# A helical minibinder against an actinomycete transcriptional repressor

A protein surface that mixes leucines with arginines poses a chemical problem: hydrocarbon tends to be buried, whereas nearby charges need water or a polar partner. A 74-residue minibinder was modelled against such a site on a transcriptional repressor from Actinomycetes. Every structure and binding outcome below was computed, and none was measured.

Target sequence: MTDVSLNEQLRARGLRVTSARAQVLESVQQLEHCTPEQIYQHVGQDSPSLNITTVYRTLDLLEELGLIGHTHLGHRAPVYHLTEDQHLHVVCHRCESVISAEPSVLTDVVATMEREHGFRVDVGHVTLSGECASCRASSH

Starting binder: NDIDEDIAFFIIILIYYALMGKMTVDEVVRQLKQNYPDKEIQEIIKEFLRELLEDTDDPELKRLIQRILEKLDN

Backbone model:
Amino acid sequence: MTDVSLNEQLRARGLRVTSARAQVLESVQQLEHCTPEQIYQHVGQDSPSLNITTVYRTLDLLEELGLIGHTHLGHRAPVYHLTEDQHLHVVCHRCESVISAEPSVLTDVVATMEREHGFRVDVGHVTLSGECASCRASSH
Amino acid sequence: NDIDEDIAFFIIILIYYALMGKMTVDEVVRQLKQNYPDKEIQEIIKEFLRELLEDTDDPELKRLIQRILEKLDN
Repeated sequence: MTDVSLNEQLRARGLRVTSARAQVLESVQQLEHCTPEQIYQHVGQDSPSLNITTVYRTLDLLEELGLIGHTHLGHRAPVYHLTEDQHLHVVCHRCESVISAEPSVLTDVVATMEREHGFRVDVGHVTLSGECASCRASSH
Repeated sequence: NDIDEDIAFFIIILIYYALMGKMTVDEVVRQLKQNYPDKEIQEIIKEFLRELLEDTDDPELKRLIQRILEKLDN
């Protein structure tokens, strides 16, 4: 894999940003679906002076650019993703594990809602809630 | 100093996405004008872009910055 960091790609073109902000964007790309805290921990491995406030400001700027979006998983912190990488989130209500599934899982639902109700489903804002296999197997 | 670090980050990421073909020059200009409508800040943005233009040897980046500057003057 020829994964060159965002900061290295920018420098190859004569562009410079702070390493921490470049790594925030890279974290969203690498983690695919992440909370600000997960981004903070991921970037902090290489940038120990990183302030959580910088993570939030960077996410706000990237979202203003339309390069990332977020989805709320119930009452939890927002989960950020690249604008192109919208996924269906399936949350276990017992252990809070999250499955990220392809939007195509909803294809029949989307078609049915359009056909029967004229309703266009926004698949990027759909969250499913239920019980994961581990919790079902360990019902006490 | 002349330019806020958050503004500089915003500009550089817009330029990067334009170089990758994910944004057009018109989209870059629209984003800069929408997010920074203050004329004094727009002049600071133009000066930052002129400094980038002088500092780079990349011909594609030079052409991109020149086009952005031309449209920001409107």

In the starting model, the binder's first helix lay across the target's leucines, with acidic residues facing target Arg13, Arg21 and Arg57. Each candidate was made from, and compared with, the parent sequence, meaning the best design up to that point. Residues belong to the binder unless assigned to the target.

## The first helix and the leucine patch

The predicted consequence of Phe9Ser, Tyr17Glu and Leu19Ile was weaker binding. Phe9 had rested among target Val17, Arg21, Thr58, Leu61 and Leu62, while Tyr17 met target Leu67 and Leu19 met target Arg13. The candidate could not be placed reliably. Stripping two aromatic rings from a nonpolar surface was a plausible cause, and the parent sequence was kept.

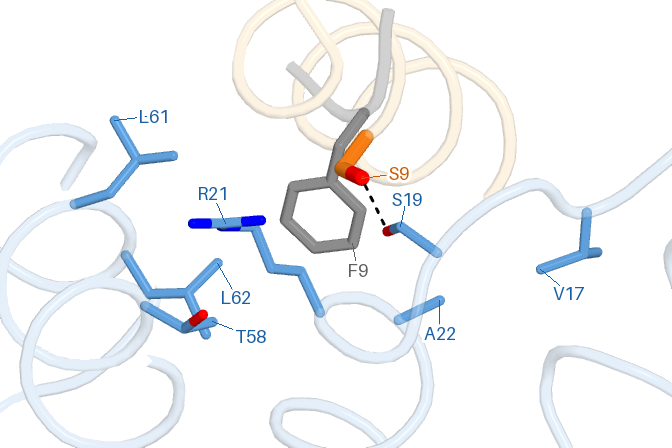
Phe9Ser near target Val17, Arg21, Thr58, Leu61 and Leu62, with the old side chain gray, the new one orange and target residues blue. Only one of the repeated predictions is pictured each time, with dashes for its possible hydrogen bonds; only those that persist from model to model count as bonds in the text.

For Phe10Asp, Ile13Asn and Leu19Glu, the computed change in binding was a decrease. Phe10 and Ile13 had both covered target Leu65, where polar replacements would probably shed water without gaining partners. No dependable complex emerged to test that idea, and the edits were dropped.

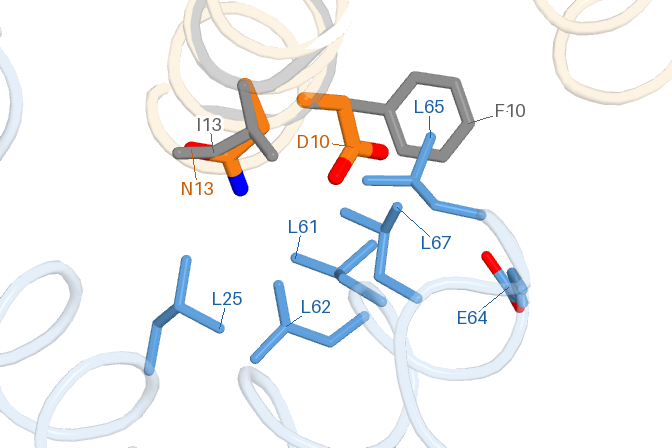
Ile13Asn and Phe10Asp, laid onto the earlier design's pose, near target Leu61, Leu62 and Leu65.

The upshot of Ile12Ala, Gln31Lys and Asn35Val was improved predicted binding. On the second helix, Lys31 hydrogen-bonded to the backbone of target Glu64 and Val35 settled against that residue, which both predecessors had only grazed. Ala12 gave up most of isoleucine's contact with target Leu10, Leu15 and Val17, while Asp2 gained a backbone hydrogen bond with target Arg21 and a salt bridge to target Arg57. These gains may have outweighed the lost packing. All three edits entered the parent sequence.

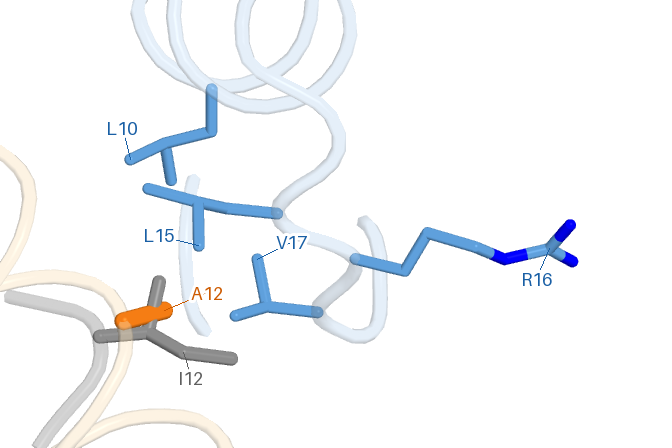
Ile12Ala beside target Leu10, Leu15 and Val17.

In brief, Glu5Ala with Leu19Tyr was predicted to be far worse. Glu5 had lain against target Thr18 and paired with target Arg21, which alanine scarcely reached. Tyr19 still leaned on target Arg13, but Asp2 and Asp58 lost their links to the target's arginines. Weakened charge pairing probably contributed, and neither edit was kept.

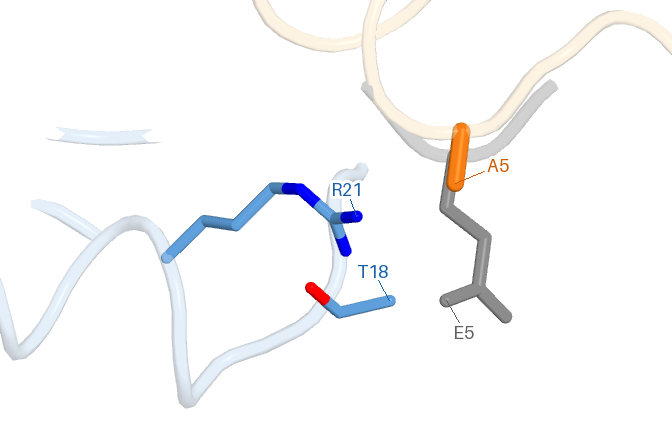
Glu5Ala beside target Thr18 and Arg21.

The candidate carrying Ile15Val, Tyr16Arg and Leu61Phe fell far below the parent sequence in predicted binding. Ile15 had contacted target Leu15, and Tyr16 had covered target Gln9 and Leu10, hydrogen-bonding to the former; Leu61, on the fourth helix, only brushed target Arg13. Arg16 may have brought an unwelcome positive charge near that arginine, but the new arrangement was uncertain. The candidate was set aside.

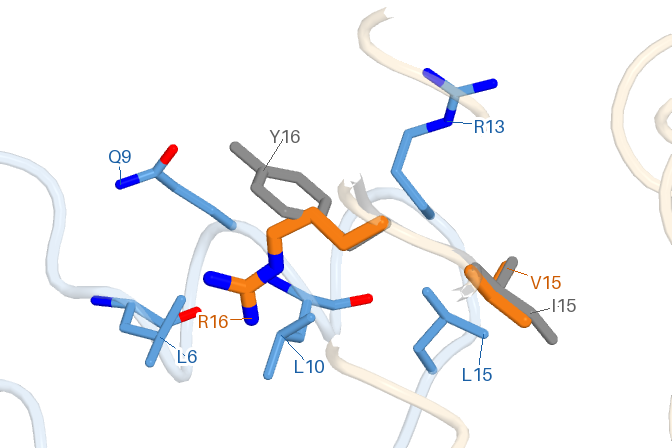
Tyr16Arg and Ile15Val, laid onto the earlier design's pose, near target Gln9, Leu10, Arg13 and Leu15.

Asp2Ala, Phe9Leu and Glu60Val had the modelled consequence of much weaker binding. They removed the carboxylates paired with target Arg57 and Arg13, along with the ring between target Val17 and Leu62. With no trustworthy pose, the cost could not be apportioned, and the parent sequence stood.

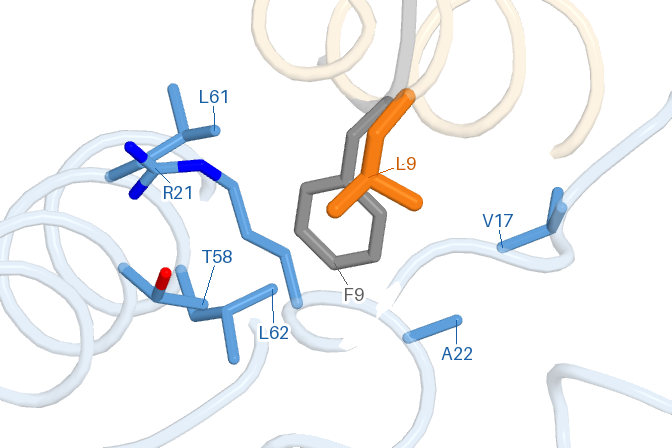
Phe9Leu among target Val17, Arg21, Thr58, Leu61 and Leu62.

## The helix face and the rim at target Glu64

The computed change for Ile13Leu with Gln34Arg was a large increase in binding. Leu13 kept isoleucine's partners, target Leu6, Leu10 and Leu65. On the second helix, Arg34 turned a hydrogen bond with target Glu64 into a salt bridge, and Phe10 came to rest on that glutamate too. Both the charge pair and leucine's greater preference for helices could have helped. This candidate became the parent sequence.

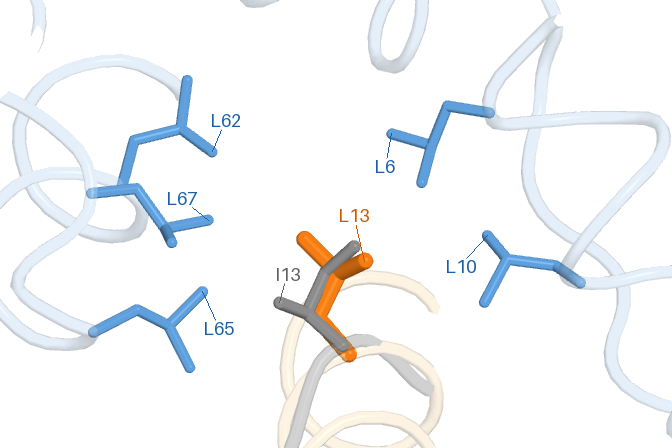
Ile13Leu among target Leu6, Leu10 and Leu65.

For Leu13Phe and Tyr16Asn, the result was a sharp deterioration in predicted binding. Phe13 reached further, adding target Leu25 and Leu67, while Asn16 kept target Leu10 but lost Gln9 and Arg13 of the target. The ring may have crowded the site, or the short amide may have covered it poorly. Both edits were discarded.

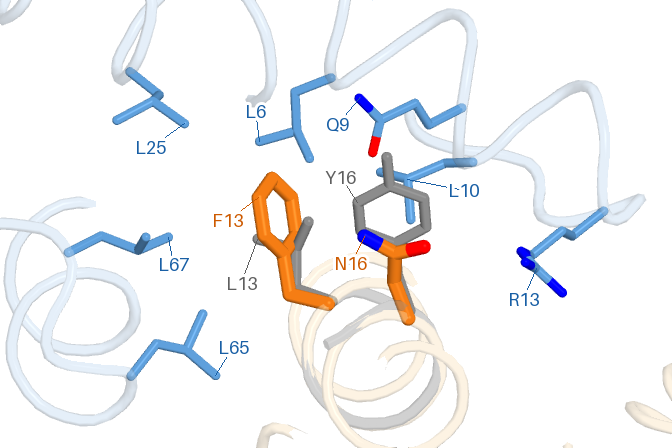
Leu13Phe and Tyr16Asn near target Leu6, Gln9, Leu10, Leu25 and Leu65.

In a word, the prediction for Tyr16Leu with Phe48Gln was better. Leu16 still covered target Gln9 and Leu10, although tyrosine's hydrogen bond was gone. Position 48, on the third helix, made no lasting target contact in either form. Phe9 added target Leu61, Tyr17 moved from target Leu67 to Leu65, and Lys22 paired with target Glu84, suggesting a small reseating of the binder. Both edits were carried forward.

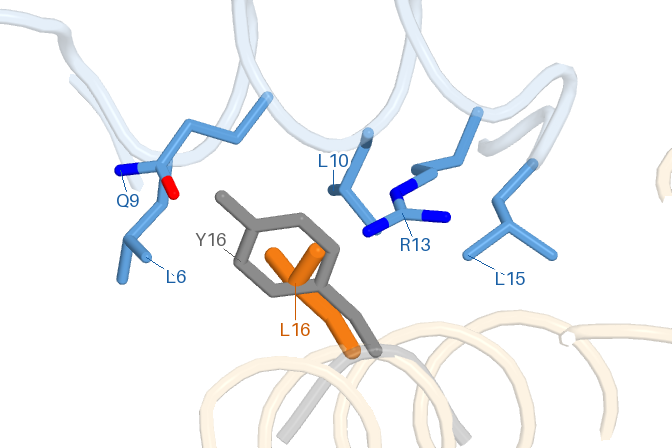
Tyr16Leu beside target Gln9, Leu10 and Arg13.

The binder with Leu14Ala and Glu43Arg underperformed the parent sequence in modelled binding. Position 14 only skimmed target Leu65 before and after, and position 43 stayed clear of the interface. Tyr17 returned to target Leu67 as Met23 took its place on target Leu65. These contacts did not explain the decline, and the edits were not retained.

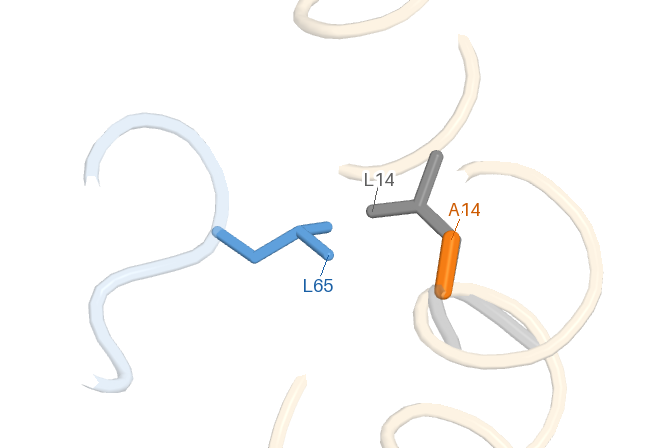
Leu14Ala beside target Leu65.

Phe10Trp and Leu19Lys led to much poorer predicted binding. Phe10 had fitted against target Leu61, Glu64 and Leu65, where an indole may have been too bulky, and Lys19 would have set a positive charge beside target Arg13. No convincing complex was obtained, so both explanations remained conjectural. The parent sequence was unchanged.

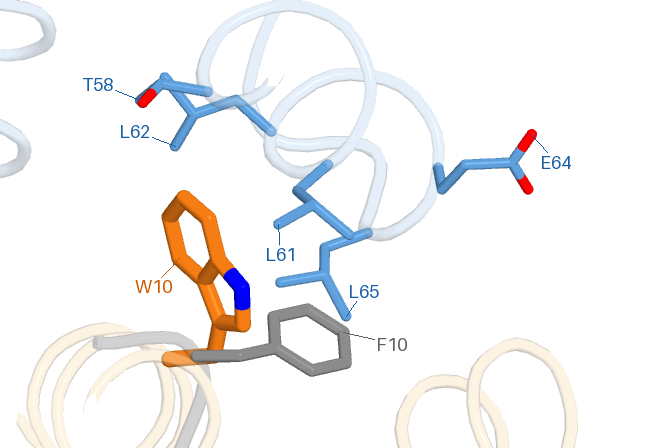
Phe10Trp near target Leu61, Glu64 and Leu65.

## The arginine flanks and neighbouring contacts

For Asp2Glu, Phe9Tyr and Glu60Asp, the computed change was a large decrease in binding. Tyr9 hydrogen-bonded to target Asn7 and shifted toward target Leu10, Ser19 and Ala22, leaving target Thr58, Leu61 and Leu62. Neither new acid held a steady contact, and Glu5 and Asp6 lost salt bridges to target Arg21 and Arg57, respectively. The added hydroxyl may have drawn the helix out of position. The candidate was rejected.

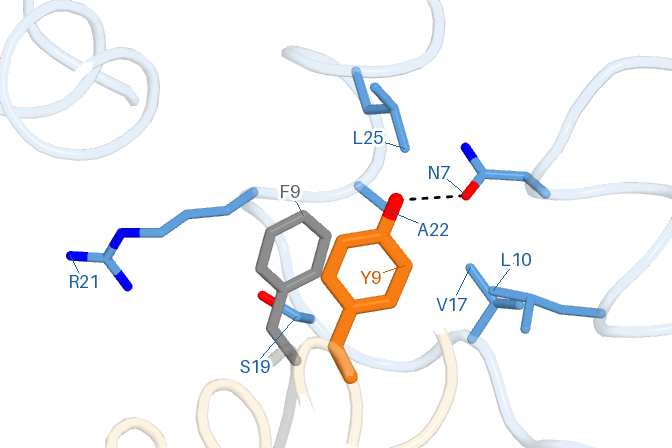
Phe9Tyr among target Asn7, Leu10, Val17, Ser19 and Ala22.

The outcome for Phe9Tyr with Leu16Met was a steep fall in predicted binding. Met16 kept leucine's contacts and added target Arg13. Tyr9 again turned to target Asn7, while Asp2 and Glu5 lost their salt bridges. The same displacement with different accompanying edits pointed to tyrosine as the likely cause. Neither edit was adopted.

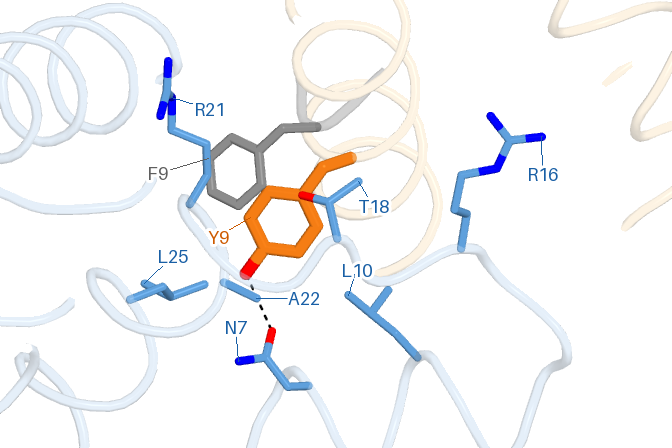
Phe9Tyr near target Asn7, Leu10, Arg21 and Ala22.

Summed up, Asp2Glu with Leu19Tyr was about neutral for predicted binding. The longer Glu2 paired with both target Arg21 and Arg57 and hydrogen-bonded to target Thr54. Tyr19 stayed on target Arg13, but Lys22, Asp58 and Glu60 lost their salt bridges, so gains and losses may have cancelled. The result suggested that Glu5Ala and Phe9Tyr were likelier culprits in the earlier candidates sharing these edits. The parent sequence was retained.

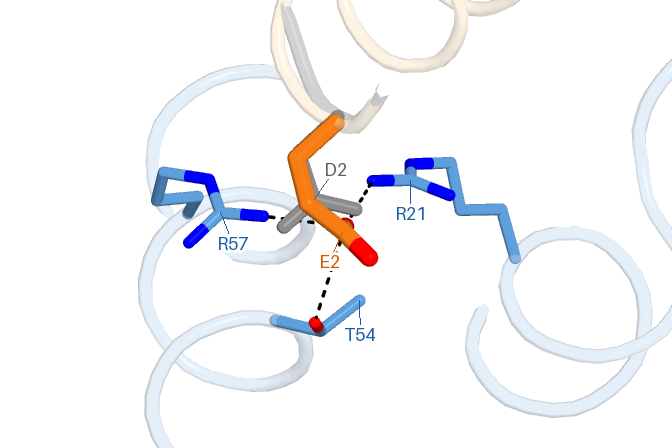
Asp2Glu beside target Arg21, Thr54 and Arg57.

The candidate bearing Met20Gln, Met23Arg and Val35Leu trailed the parent sequence in computed binding. Where the methionines had made only glancing contact, Gln20 hydrogen-bonded to target Gln9 and Arg23 to the backbone of target Leu65. However, Leu35 loosened valine's hold on target Glu64, Tyr17 left target Leu65, and Lys22 parted from target Glu84. Exposed hydrogen bonds compete with water and perhaps repaid too little. The edits were abandoned.

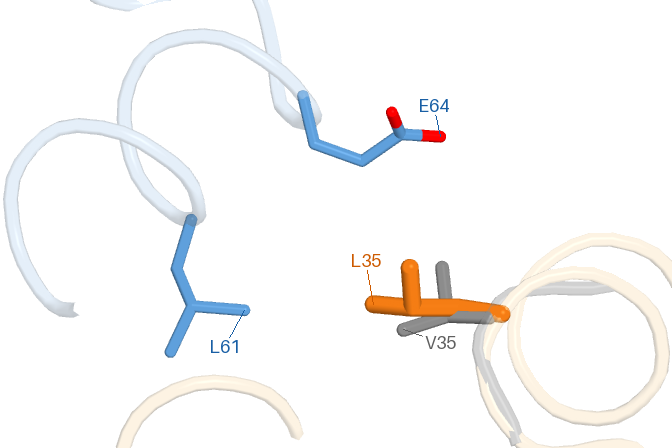
Val35Leu near target Leu61 and Glu64, with the old binder laid onto the new pose.

The predicted effect of Phe10Asp and Asp58Leu was far weaker binding. Asp10 paired with target Arg21 and still touched target Leu65, but lost target Leu61 and Glu64, while Asp2 lost its arginine contacts. In the loop, Leu58 exchanged a salt bridge with target Arg13 for simple packing. The new charge pair apparently could not offset these losses, and the parent sequence remained.

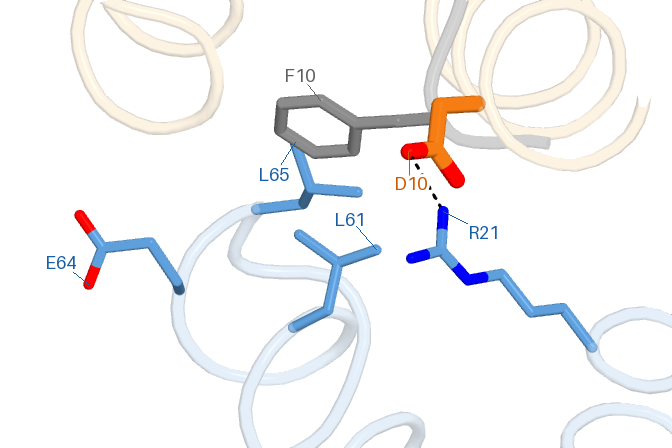
Phe10Asp near target Arg21, Leu61, Glu64 and Leu65.

For Glu5Asn, Phe9Trp and Met23Leu, the computed change was a large drop in binding. Asn5 gave up the salt bridge to target Arg21 for a hydrogen bond to target Arg16, and Leu23 made no steady contact. Like tyrosine, Trp9 bonded to target Asn7, while Asp2 and Asp6 lost their pairing with target Arg57. A larger ring with a hydrogen-bond donor again seemed to unseat the helix. None of these edits was kept.

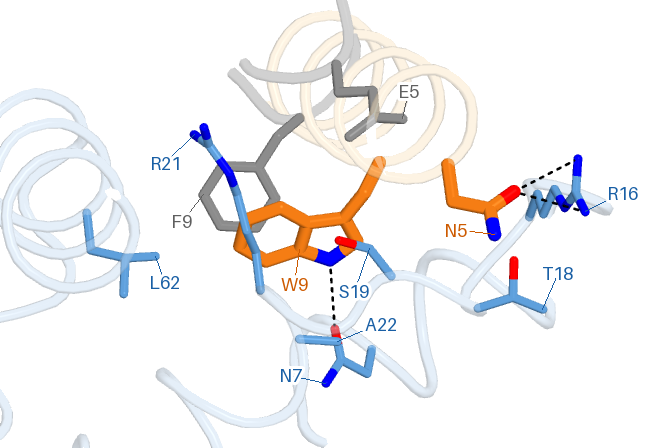
Phe9Trp and Glu5Asn near target Asn7, Arg16, Thr18, Arg21 and Ala22.

## The complete interface

The best design carried Ile12Ala, Ile13Leu, Tyr16Leu, Gln31Lys, Gln34Arg, Asn35Val and Phe48Gln. Its interface was modelled with confidence, and its predicted binding was far better than that of the starting binder.

Final binder: NDIDEDIAFFIALLILYALMGKMTVDEVVRKLKRVYPDKEIQEIIKEQLRELLEDTDDPELKRLIQRILEKLDN

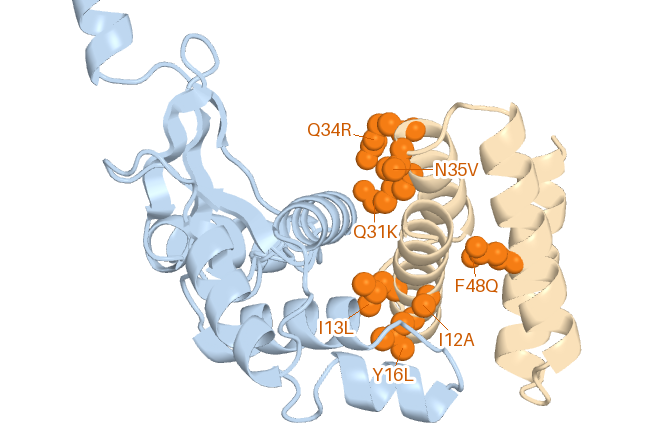
The final complex, with the target pale blue, the binder pale orange and side chains that differ from the start as orange spheres.

The predictions favored a nonpolar first-helix face bordered by complementary charges. At its centre were Phe9, against target Val17, Thr58, Leu61 and Leu62, and Phe10, against target Leu61, Glu64 and Leu65. Every candidate replacing either was predicted to bind worse, though always with other edits present. Leucines at 13 and 16 suited the surface around target Leu10, and alanine sufficed at 12.

Around this face, the models favored acids at 2, 5 and 6 for target Arg21 and Arg57, and at 58 and 60 for target Arg13. Lys31, Arg34 and Val35 together suited target Glu64. The predictions argued against larger hydrogen-bonding rings at 9, charge or extra bulk at 10, arginine or asparagine at 16, and new polar contacts gained at the expense of existing packing and salt bridges.